Redesigning a nanobody against an integron protein, round by round

The target is a protein annotated as an integron, from the bacterium Stenotrophomonas ginsengisoli; the sequence used may be a single domain of it. The binder is a nanobody of 119 residues. Structures and outcomes alike were computed, not measured, so experiments could show different binding from what the models predict.

Target sequence: MTCALTLLAACSSPAAAAPEAQPVWVGEQPDLDACGGLGQISGNGPQAVHAGPGNQHAVIARLQPGTPAWLCDSAGDGQWIGIVHADDPDQDCGVSVAVPTHQPYRGPCRSGWVRATAVQLLAG
Starting nanobody: QVQLVESGGGLVQAGGSLRLSCTASGRTDSIQAMAWFRQAPGKEREFLATVYWETGNTYYMDSVKGRFTISRDKGKNTVYLQMDSLKPEDTAVYYCTALEVTGIFRSYWGQGTQVTVSS

Predicted complex (target, then binder):
Amino acid sequence: MTCALTLLAACSSPAAAAPEAQPVWVGEQPDLDACGGLGQISGNGPQAVHAGPGNQHAVIARLQPGTPAWLCDSAGDGQWIGIVHADDPDQDCGVSVAVPTHQPYRGPCRSGWVRATAVQLLAG
Amino acid sequence: QVQLVESGGGLVQAGGSLRLSCTASGRTDSIQAMAWFRQAPGKEREFLATVYWETGNTYYMDSVKGRFTISRDKGKNTVYLQMDSLKPEDTAVYYCTALEVTGIFRSYWGQGTQVTVSS
């Protein structure tokens, strides 16, 4: 009579999990545009967009130099920029207007994180 | 809060030159870049050039590269746009902009200055 300890066969160590995605936040200033900056992807080739602000986050897209992006969020002491971007240049992403609250981006466009060095600032 | 005031617009003949200035005032210590845009009647705003405030590094749209030069004087909180070889197609209201970065992005815009290039 013996088996009370065998229920511990599920002694799983947590696997090293991929870091959780971190959404790009918009609308910090309720009377201003949801994303307050404009930029353009720069560099000598496609630039990685990450699911969160850091190299440990999965790459979720690659953007060609020259691709426009709205600049919405910042992390890592300014080393990472949260952007909104669209495949269709005529797509309204809903970030050139105010939104009611500081909130994760939920509009029709894509969002993610790029290194600050991957973005040429165009101002606004 | 940042205020931007443009000056230097006017009427100029094609082939001529004009220098625009834009002076920033207020809380300017977090401005990372300043830029020029223009808007011709019935058209959307067009980005022209950016200067990074700390380094002085510049970036130009191909449409103005070689004819326009953006520069800044940090001591005067002023950005300039030198416009050479002007064409009637350069007729527009020219806007100065500034990008503040403090953890979020905030853009400021001047009221604009008219440039008219006669043929």
């Amino acid at each position: 009579m013996t088996c009370a300890l065998t229920l511990l066969a599920a002694c799983s160590s947590p696997a090293a999990a991929a870091p959780e995605a971190q959404p790009v936040w918009v609308g910090e200033q309720p009377d201003l545009d949801a994303c307050g900056g404009l930029g353009q992807i720069s560099g000598n080739g496609p630039q990685a967009v990450h699911a969160g602000p850091g190299n440990q986050h999965a790459v979720i897209a690659r953007l060609q130099p020259g691709t426009p992006a709205w600049l919405c969020d910042s992390a890592g002491d300014g080393q990472w920029i949260g952007i909104v971007h669209a495949d269709d240049p005529d797509q309204d992403c809903g970030v050139s207007v105010a939104v009611p609250t500081h909130q994760p981006y939920r509009g029709p466009c894509r969002s993610g994180w790029v290194r600050a060095t991957a973005v040429q600032l165009l101002a606004g | 809060q940042v205020q931007l005031v443009e000056s230097g617009g006017g009427l100029v003949q094609a082939g001529g030159s004009l220098r625009l200035s834009c002076t920033a005032s207020g809380r300017t210590d977090s401005i990372q870049a300043m830029a020029w845009f223009r808007q011709a009647p019935g058209k959307e705003r067009e980005f022209l050039a950016t200067v990074y405030w700390e380094t002085g590094n510049t970036y130009y749209m191909d449409s103005v590269k070689g004819r326009f030069t953006i520069s800044r004087d940090k001591g005067k909180n002023t950005v300039y746009l030198q416009m050479d070889s002007l064409k009637p197609e350069d007729t527009a209201v020219y806007y100065c902009t500034a990008l503040e970065v403090t953890g979020i992005f905030r853009s400021y815009w001047g009221q604009g200055t008219q440039v008219t290039v006669s043929s």

The starting design sits against a sheet on the target, with strand residues Gly36, Leu71 to Asp73 and Gln120 to Ala123 at the center and loop residues Glu28, Gln29 and Leu32 at one side. The binder's CDR3 does much of the work. Its Phe105 lies against target Gly36, Leu71, Cys72, Asp73 and Ile81, Leu99 meets Leu121 and Ala123, and Ile104 rests on Glu28 and Gln29. From CDR2, Tyr52 and Tyr59 reach Gln120, while framework residues Phe37, Phe47 and Trp109 cover the target's final residues. Each round below modified the current lead, and only a better-ranked variant replaced it.

1. The first round combined Tyr59Trp/Gly103Arg/Phe105Val. It ranked far worse, and the starting design remained the current lead. Tyr59 had hydrogen-bonded to target Gln40 and Phe105 had filled a largely nonpolar patch, whereas the variant gave no interface the model trusted. Valine is smaller than phenylalanine and not aromatic, which may have left that patch poorly filled, but the three substitutions cannot be separated.

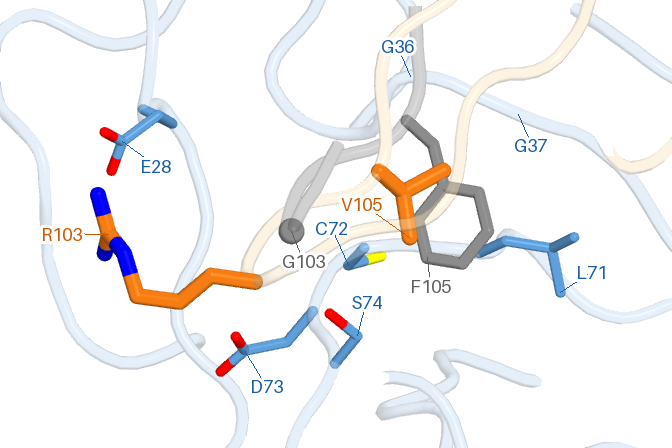
Phe105Val and Gly103Arg near target residues Gly36, Leu71, Cys72 and Asp73, with the old side chains in gray, the new ones in orange and the target in blue. These views use one predicted model apiece and draw its polar contacts as dashes; the description keeps to bonds found in a majority of the models.

2. Next came a single substitution at the start of CDR3, Thr97Val. It was predicted to bind far more weakly, so the lead did not change. Thr97 had only light contact with target Leu122, Ala123 and Gly124, and the valine version had no reliable modelled placement. The two side chains are similar in size, so the lost hydroxyl is a plausible culprit, though such slight contacts do not explain so large a drop.

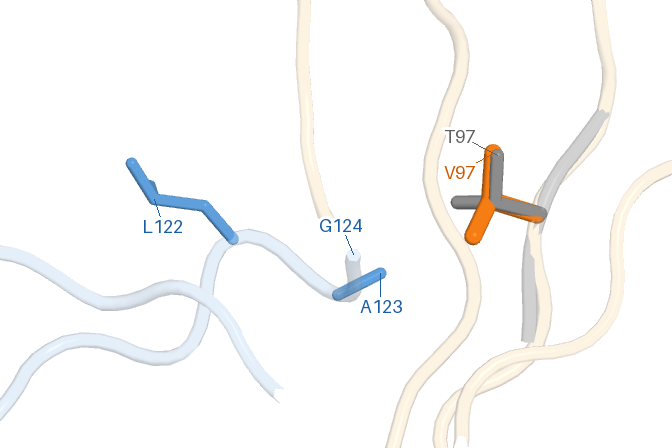
Thr97Val, laid onto the earlier design's pose, beside target residues Leu122, Ala123 and Gly124.

3. Gly103Thr, near the tip of CDR3, was tested alone. It was superior by the score and became the current lead. The glycine had brushed target Asp73 and Ser74; the threonine lightly touched Glu28 and Ser74 instead. A small polar side chain probably suits these polar neighbors, but the contacts are too thin to account for the gain with confidence.

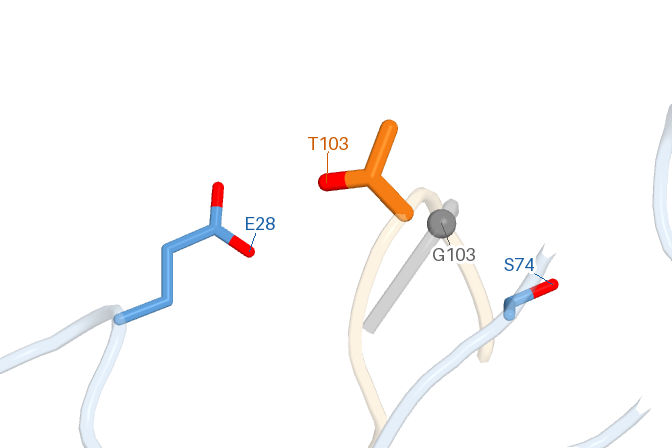
Gly103Thr close to target residues Glu28 and Ser74.

4. This round joined Tyr52His/Tyr59Leu/Phe105Tyr/Ser107Tyr. The result was far inferior by the score, and the lead was kept. Tyr52 and Tyr59 had both packed on target Gln120, and Ser107 had hydrogen-bonded to the backbone of Gly36. None of these contacts could be confirmed in the variant, whose pose was unreliable. Tyrosine is much bulkier than serine, so crowding at position 107 is one possible cause among four substitutions.

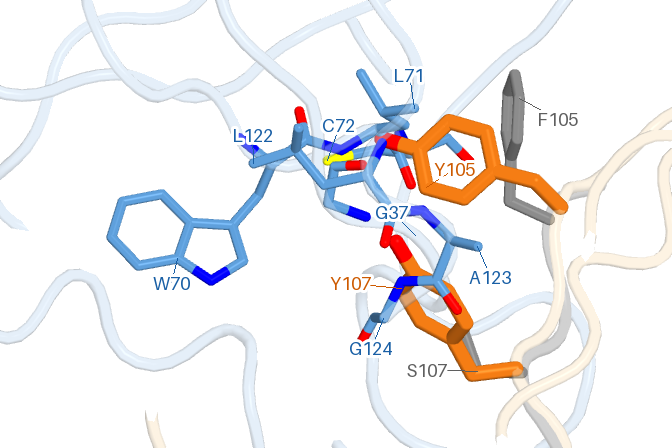
Phe105Tyr and Ser107Tyr, laid onto the earlier design's pose, near target residues Leu71, Cys72, Ala123 and Gly124.

5. Three neighbors in CDR3 changed together: Val101Leu/Ile104Tyr/Phe105Trp. The trio ranked better, and all three were carried forward. Leu101 now met target Ser74, which Val101 had not steadily reached. Tyr104 kept the contacts with Glu28 and Gln29. Trp105 held the patch around Leu71 and Cys72, extended to Asp73 and Leu121, and made a side-chain hydrogen bond to the backbone of Asp73. The larger aromatic surface probably helped, although the round does not isolate it.

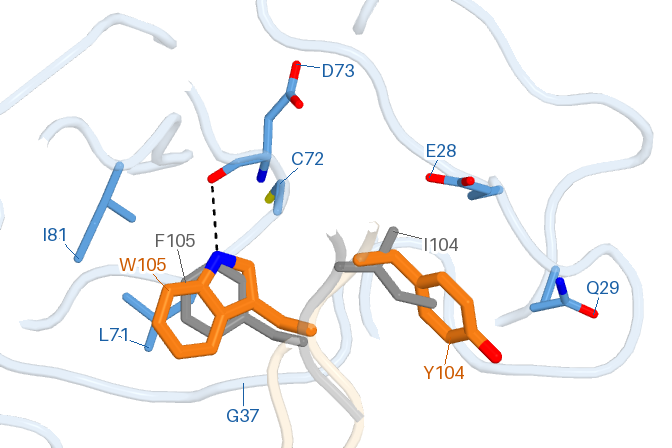
Phe105Trp and Ile104Tyr against target residues Glu28, Gln29, Leu71, Cys72 and Asp73.

6. Ser30Asn/Tyr52Asn/Thr102Leu spanned all three CDRs. The score was about level, so the lead stayed in place. Asn52 gave up everything Tyr52 had done at target Gln120 and Leu121, and neither Asn30 nor Leu102 found a steady contact. Thr50 gained packing on Leu122, while Trp109 lost Gly124. The level result suggests that Tyr52's contacts were worth less than they looked, or that the other changes offset their loss.

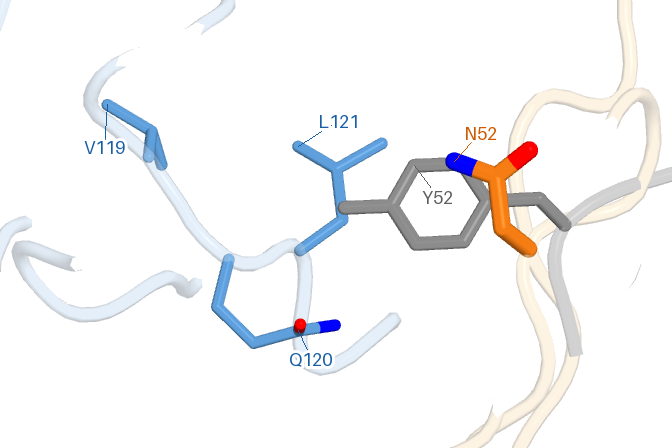
Tyr52Asn beside target residues Val119, Gln120 and Leu121.

7. Tyr52Asn/Thr97Asp/Thr102Leu/Thr103Gly came next, returning position 103 to its original glycine. The combination ranked better and became the current lead. Asn52 only grazed target Leu121, and Gly103 lost the hydrogen bond that Thr103 had formed with Glu28. Asp97, however, packed on Ala123 and Gly124, and its side chain hydrogen-bonded to the backbone of Gly124. That new polar contact may have contributed, but no variant tested Thr97Asp by itself.

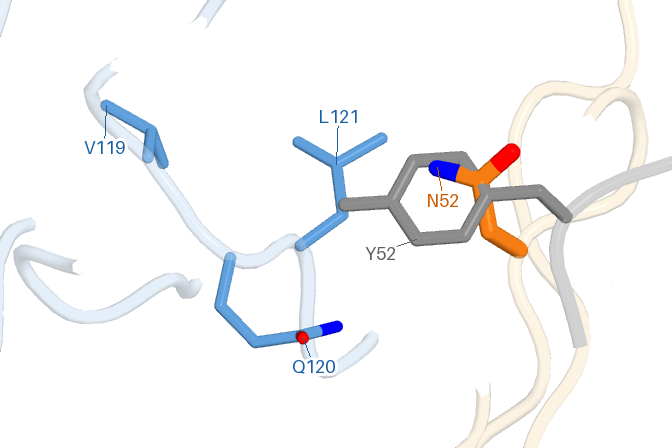
Tyr52Asn in a further combination, beside target residues Val119, Gln120 and Leu121.

8. Asp97Glu kept the negative charge and lengthened the side chain. It was predicted to bind far more weakly, and the lead stood. The aspartate's contacts with target Ala123 and Gly124 were replaced by no dependable pose at all. Since the charge is the same, the extra length is the likely problem, which points to a tight fit here.

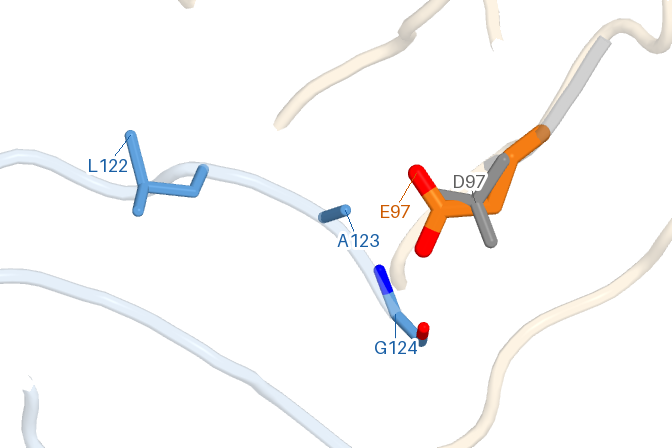
Asp97Glu, laid onto the earlier design's pose, near target residues Leu122, Ala123 and Gly124.

9. Ala33Pro altered CDR1 where it faces target Leu121. It ranked far worse, leaving the lead untouched. Contacts alone do not explain this: Pro33 still packed on Leu121 and added Leu122, while Leu99 exchanged Leu121 for Gly37. Proline restricts the backbone, so strain within the loop is a reasonable guess.

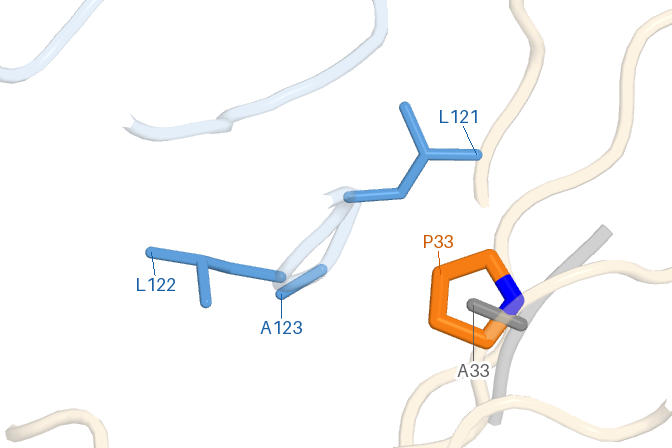
Ala33Pro beside target residues Leu121, Leu122 and Ala123.

10. Four CDR3 substitutions were made together: Leu99Ile/Tyr104Arg/Trp105Phe/Arg106Met. The variant was inferior by the score and was not adopted. Ile99 kept its predecessor's contacts, and Arg104 formed a salt bridge with target Glu28 and a hydrogen bond with target His102. Phe105 still covered Leu71 and Cys72 but lost the side-chain bond to the backbone of Asp73. Phenylalanine has no side-chain hydrogen-bonding group, which may be part of the cost. Arg106's packing on Leu32 and Asp97's on Ala123 and Gly124 also disappeared.

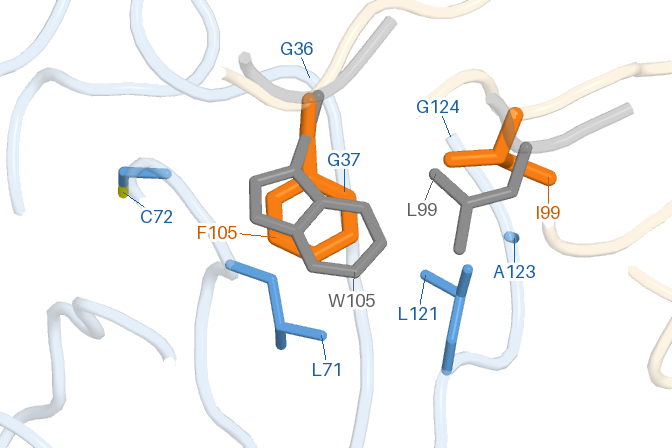
Trp105Phe and Leu99Ile near target residues Gly36, Leu71, Cys72, Leu121 and Ala123.

11. Leu99Phe was tried singly in the middle of the interface. It proved far inferior by the score, and leucine was retained. Leu99 had nestled against target Leu121, Ala123 and Gly124; with phenylalanine the model found no convincing arrangement. Both side chains are nonpolar, so the larger ring probably does not fit the space.

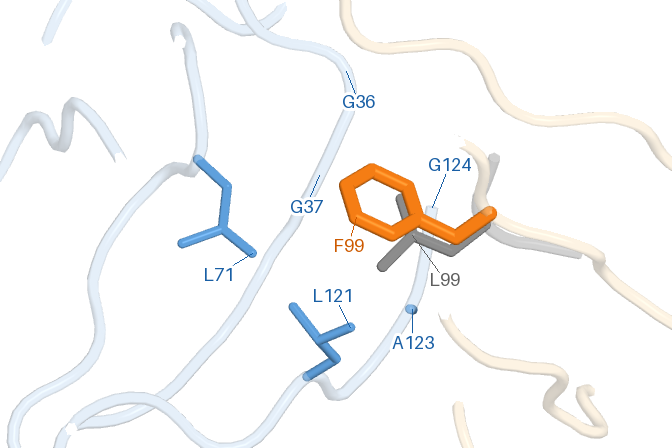
Leu99Phe near target residues Gly37, Leu71, Leu121, Ala123 and Gly124.

12. Thr50Ile/Leu101Tyr/Tyr104Ser/Trp105Leu changed one CDR2 and three CDR3 positions. It ranked far worse, and nothing was carried forward. Thr50's hydrogen bond to the backbone of target Leu122, Tyr104's contact with Glu28 and Gln29, and Trp105's broad coverage all gave way to an uncertain pose. Two aromatic side chains were lost at once, a likely but unisolated reason.

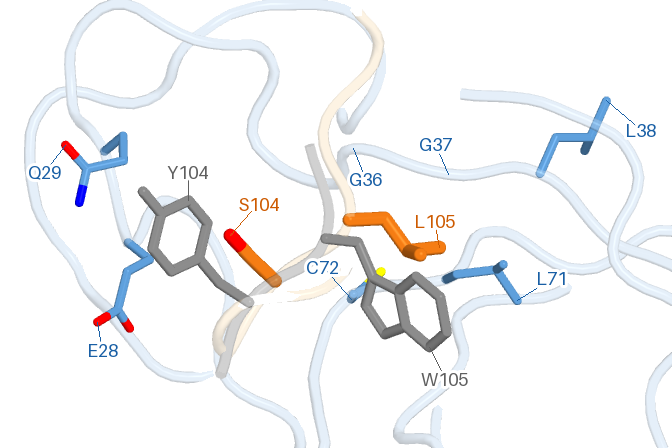
Trp105Leu and Tyr104Ser, laid onto the earlier design's pose, near target residues Glu28, Gln29, Gly36, Leu71 and Cys72.

13. In this round the set was Ala33Phe/Ala35Val/Thr50Glu/Tyr104Phe. Predicted binding was far weaker, so the lead held. Ala33 had packed on target Leu121, Ala35 had lightly touched Leu122 and Ala123, and Thr50 had bonded to Leu122's backbone. The new side chains had no trustworthy placement. Three of them are larger than those they replaced, so crowding is a fair suspicion.

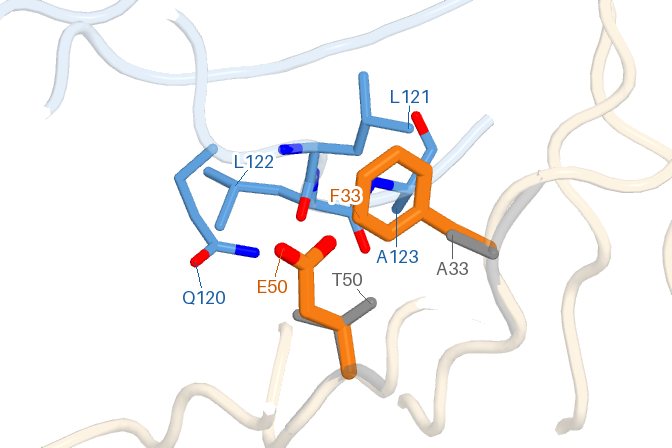
Thr50Glu and Ala33Phe, laid onto the earlier design's pose, near target residues Gln120, Leu121, Leu122 and Ala123.

14. Ala35Val/Thr50Leu/Asp97Arg/Tyr104Phe was the following combination. It too ranked far worse and was set aside. The modelled interface was again unreliable, with Thr50's and Asp97's hydrogen bonds to the target backbone no longer supported. Leucine cannot form such a side-chain bond, and arginine is longer than aspartate and opposite in charge; either could have hurt.

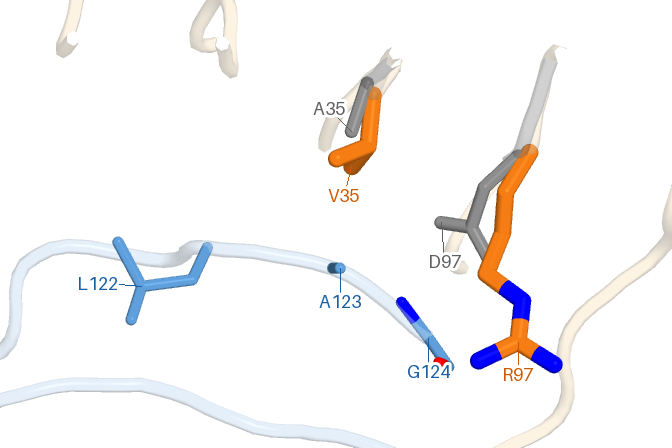
Asp97Arg and Ala35Val, laid onto the earlier design's pose, near target residues Leu122, Ala123 and Gly124.

15. Tyr59Thr/Asp97Leu/Arg106Asn followed. By the score it was far inferior, and the lead remained. Thr59 hydrogen-bonded to target Gln120 but lost Tyr59's packing on Gln40 and Leu122. Leu97 packed on Leu122 in place of Asp97's contacts with Ala123 and Gly124, and Asn106 only skimmed Leu32 and Gly36. Less aromatic surface at position 59 and the lost polar contact at 97 are both plausible causes.

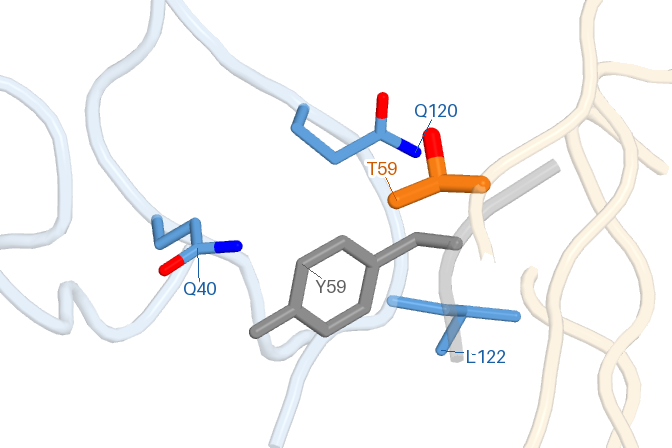
Tyr59Thr near target residues Gln40, Gln120 and Leu122.

16. Ala33Tyr/Asp97Arg/Leu99Tyr placed three large side chains in the interface. The variant ranked far worse, and the lead was unchanged. Tyr33 actually gained contacts, packing on target Leu71, Gln120 and Leu121 and hydrogen-bonding to Val119's backbone. But the whole binder shifted, Tyr99 kept only Leu121, and Arg97 made just passing contact. The added bulk probably forced the shift.

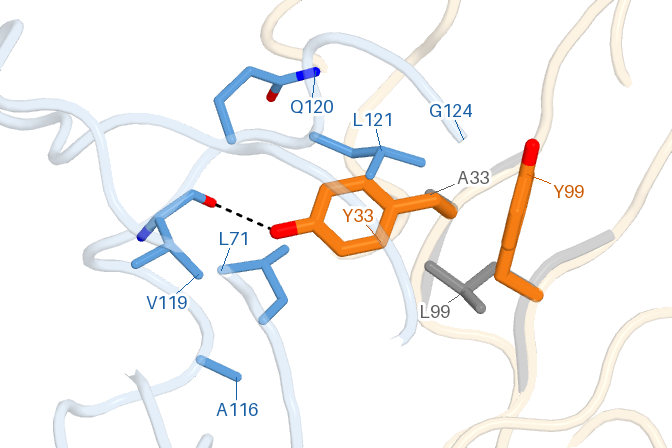
Leu99Tyr and Ala33Tyr near target residues Leu71, Val119, Gln120 and Leu121, with the old binder laid onto the new pose.

17. Asp29Phe/Asn57Ser/Asp97Thr/Tyr104Arg was the last set. It was predicted to bind more weakly and was not kept. Positions 29 and 57 had no steady target contact before or after. Arg104 formed a salt bridge with target Glu28 and packed on target His102, but Thr97 only lightly touched Ala123 and Gly124, without the aspartate's hydrogen bond. Losing that bond may have outweighed the new charge pairing.

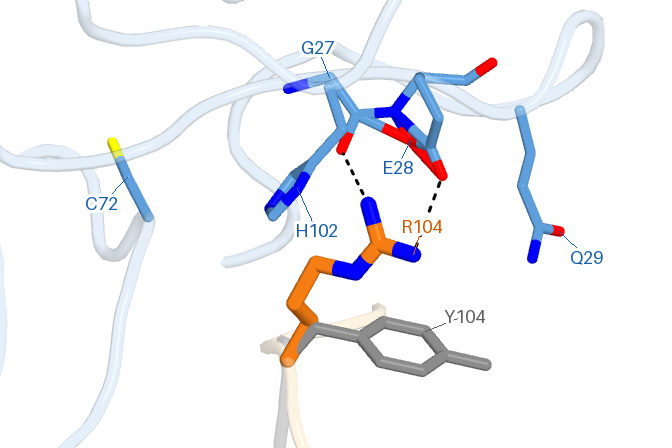
Tyr104Arg near target residues Glu28, Gln29, Cys72 and His102.

The overall best was therefore the lead from round 7, ranked far better than the starting design. It differs by Tyr52Asn/Thr97Asp/Val101Leu/Thr102Leu/Ile104Tyr/Phe105Trp.

Final nanobody: QVQLVESGGGLVQAGGSLRLSCTASGRTDSIQAMAWFRQAPGKEREFLATVNWETGNTYYMDSVKGRFTISRDKGKNTVYLQMDSLKPEDTAVYYCDALELLGYWRSYWGQGTQVTVSS

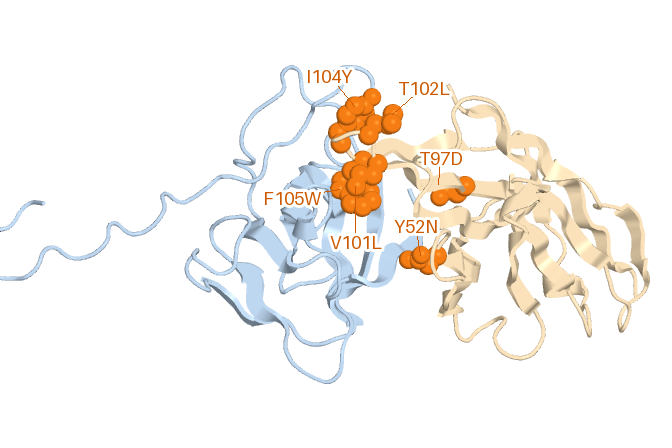
The whole final complex, with the target in pale blue, the binder in pale orange and the side chains that differ from the start as orange spheres.

What does this target want from a binder? The predictions favor a broad aromatic at position 105, where tryptophan covers the Leu71 and Cys72 patch and bonds to Asp73's backbone; every replacement ranked lower, though always alongside other changes. Position 97 favors a short acid that reaches Gly124's backbone. Lengthening it to glutamate was harmful by itself, and threonine, leucine and arginine appeared only in losing sets.

Near Leu121, the predictions favor compact nonpolar side chains: alanine at 33 and leucine at 99. Proline at 33 and phenylalanine at 99 each failed alone. Threonine at 50 and tyrosine at 59 also look worth keeping, as does tyrosine at 104 beside Glu28 and Gln29, but the evidence there comes only from combinations. Arginine at 104 gained a salt bridge in both its trials without a better rank.

Position 52 seems more forgiving, since asparagine appeared in a level result and a better one. The main things to avoid are added bulk around Leu121 to Gly124, loss of the aromatic surface at 105, and judging a substitution by its new contacts alone.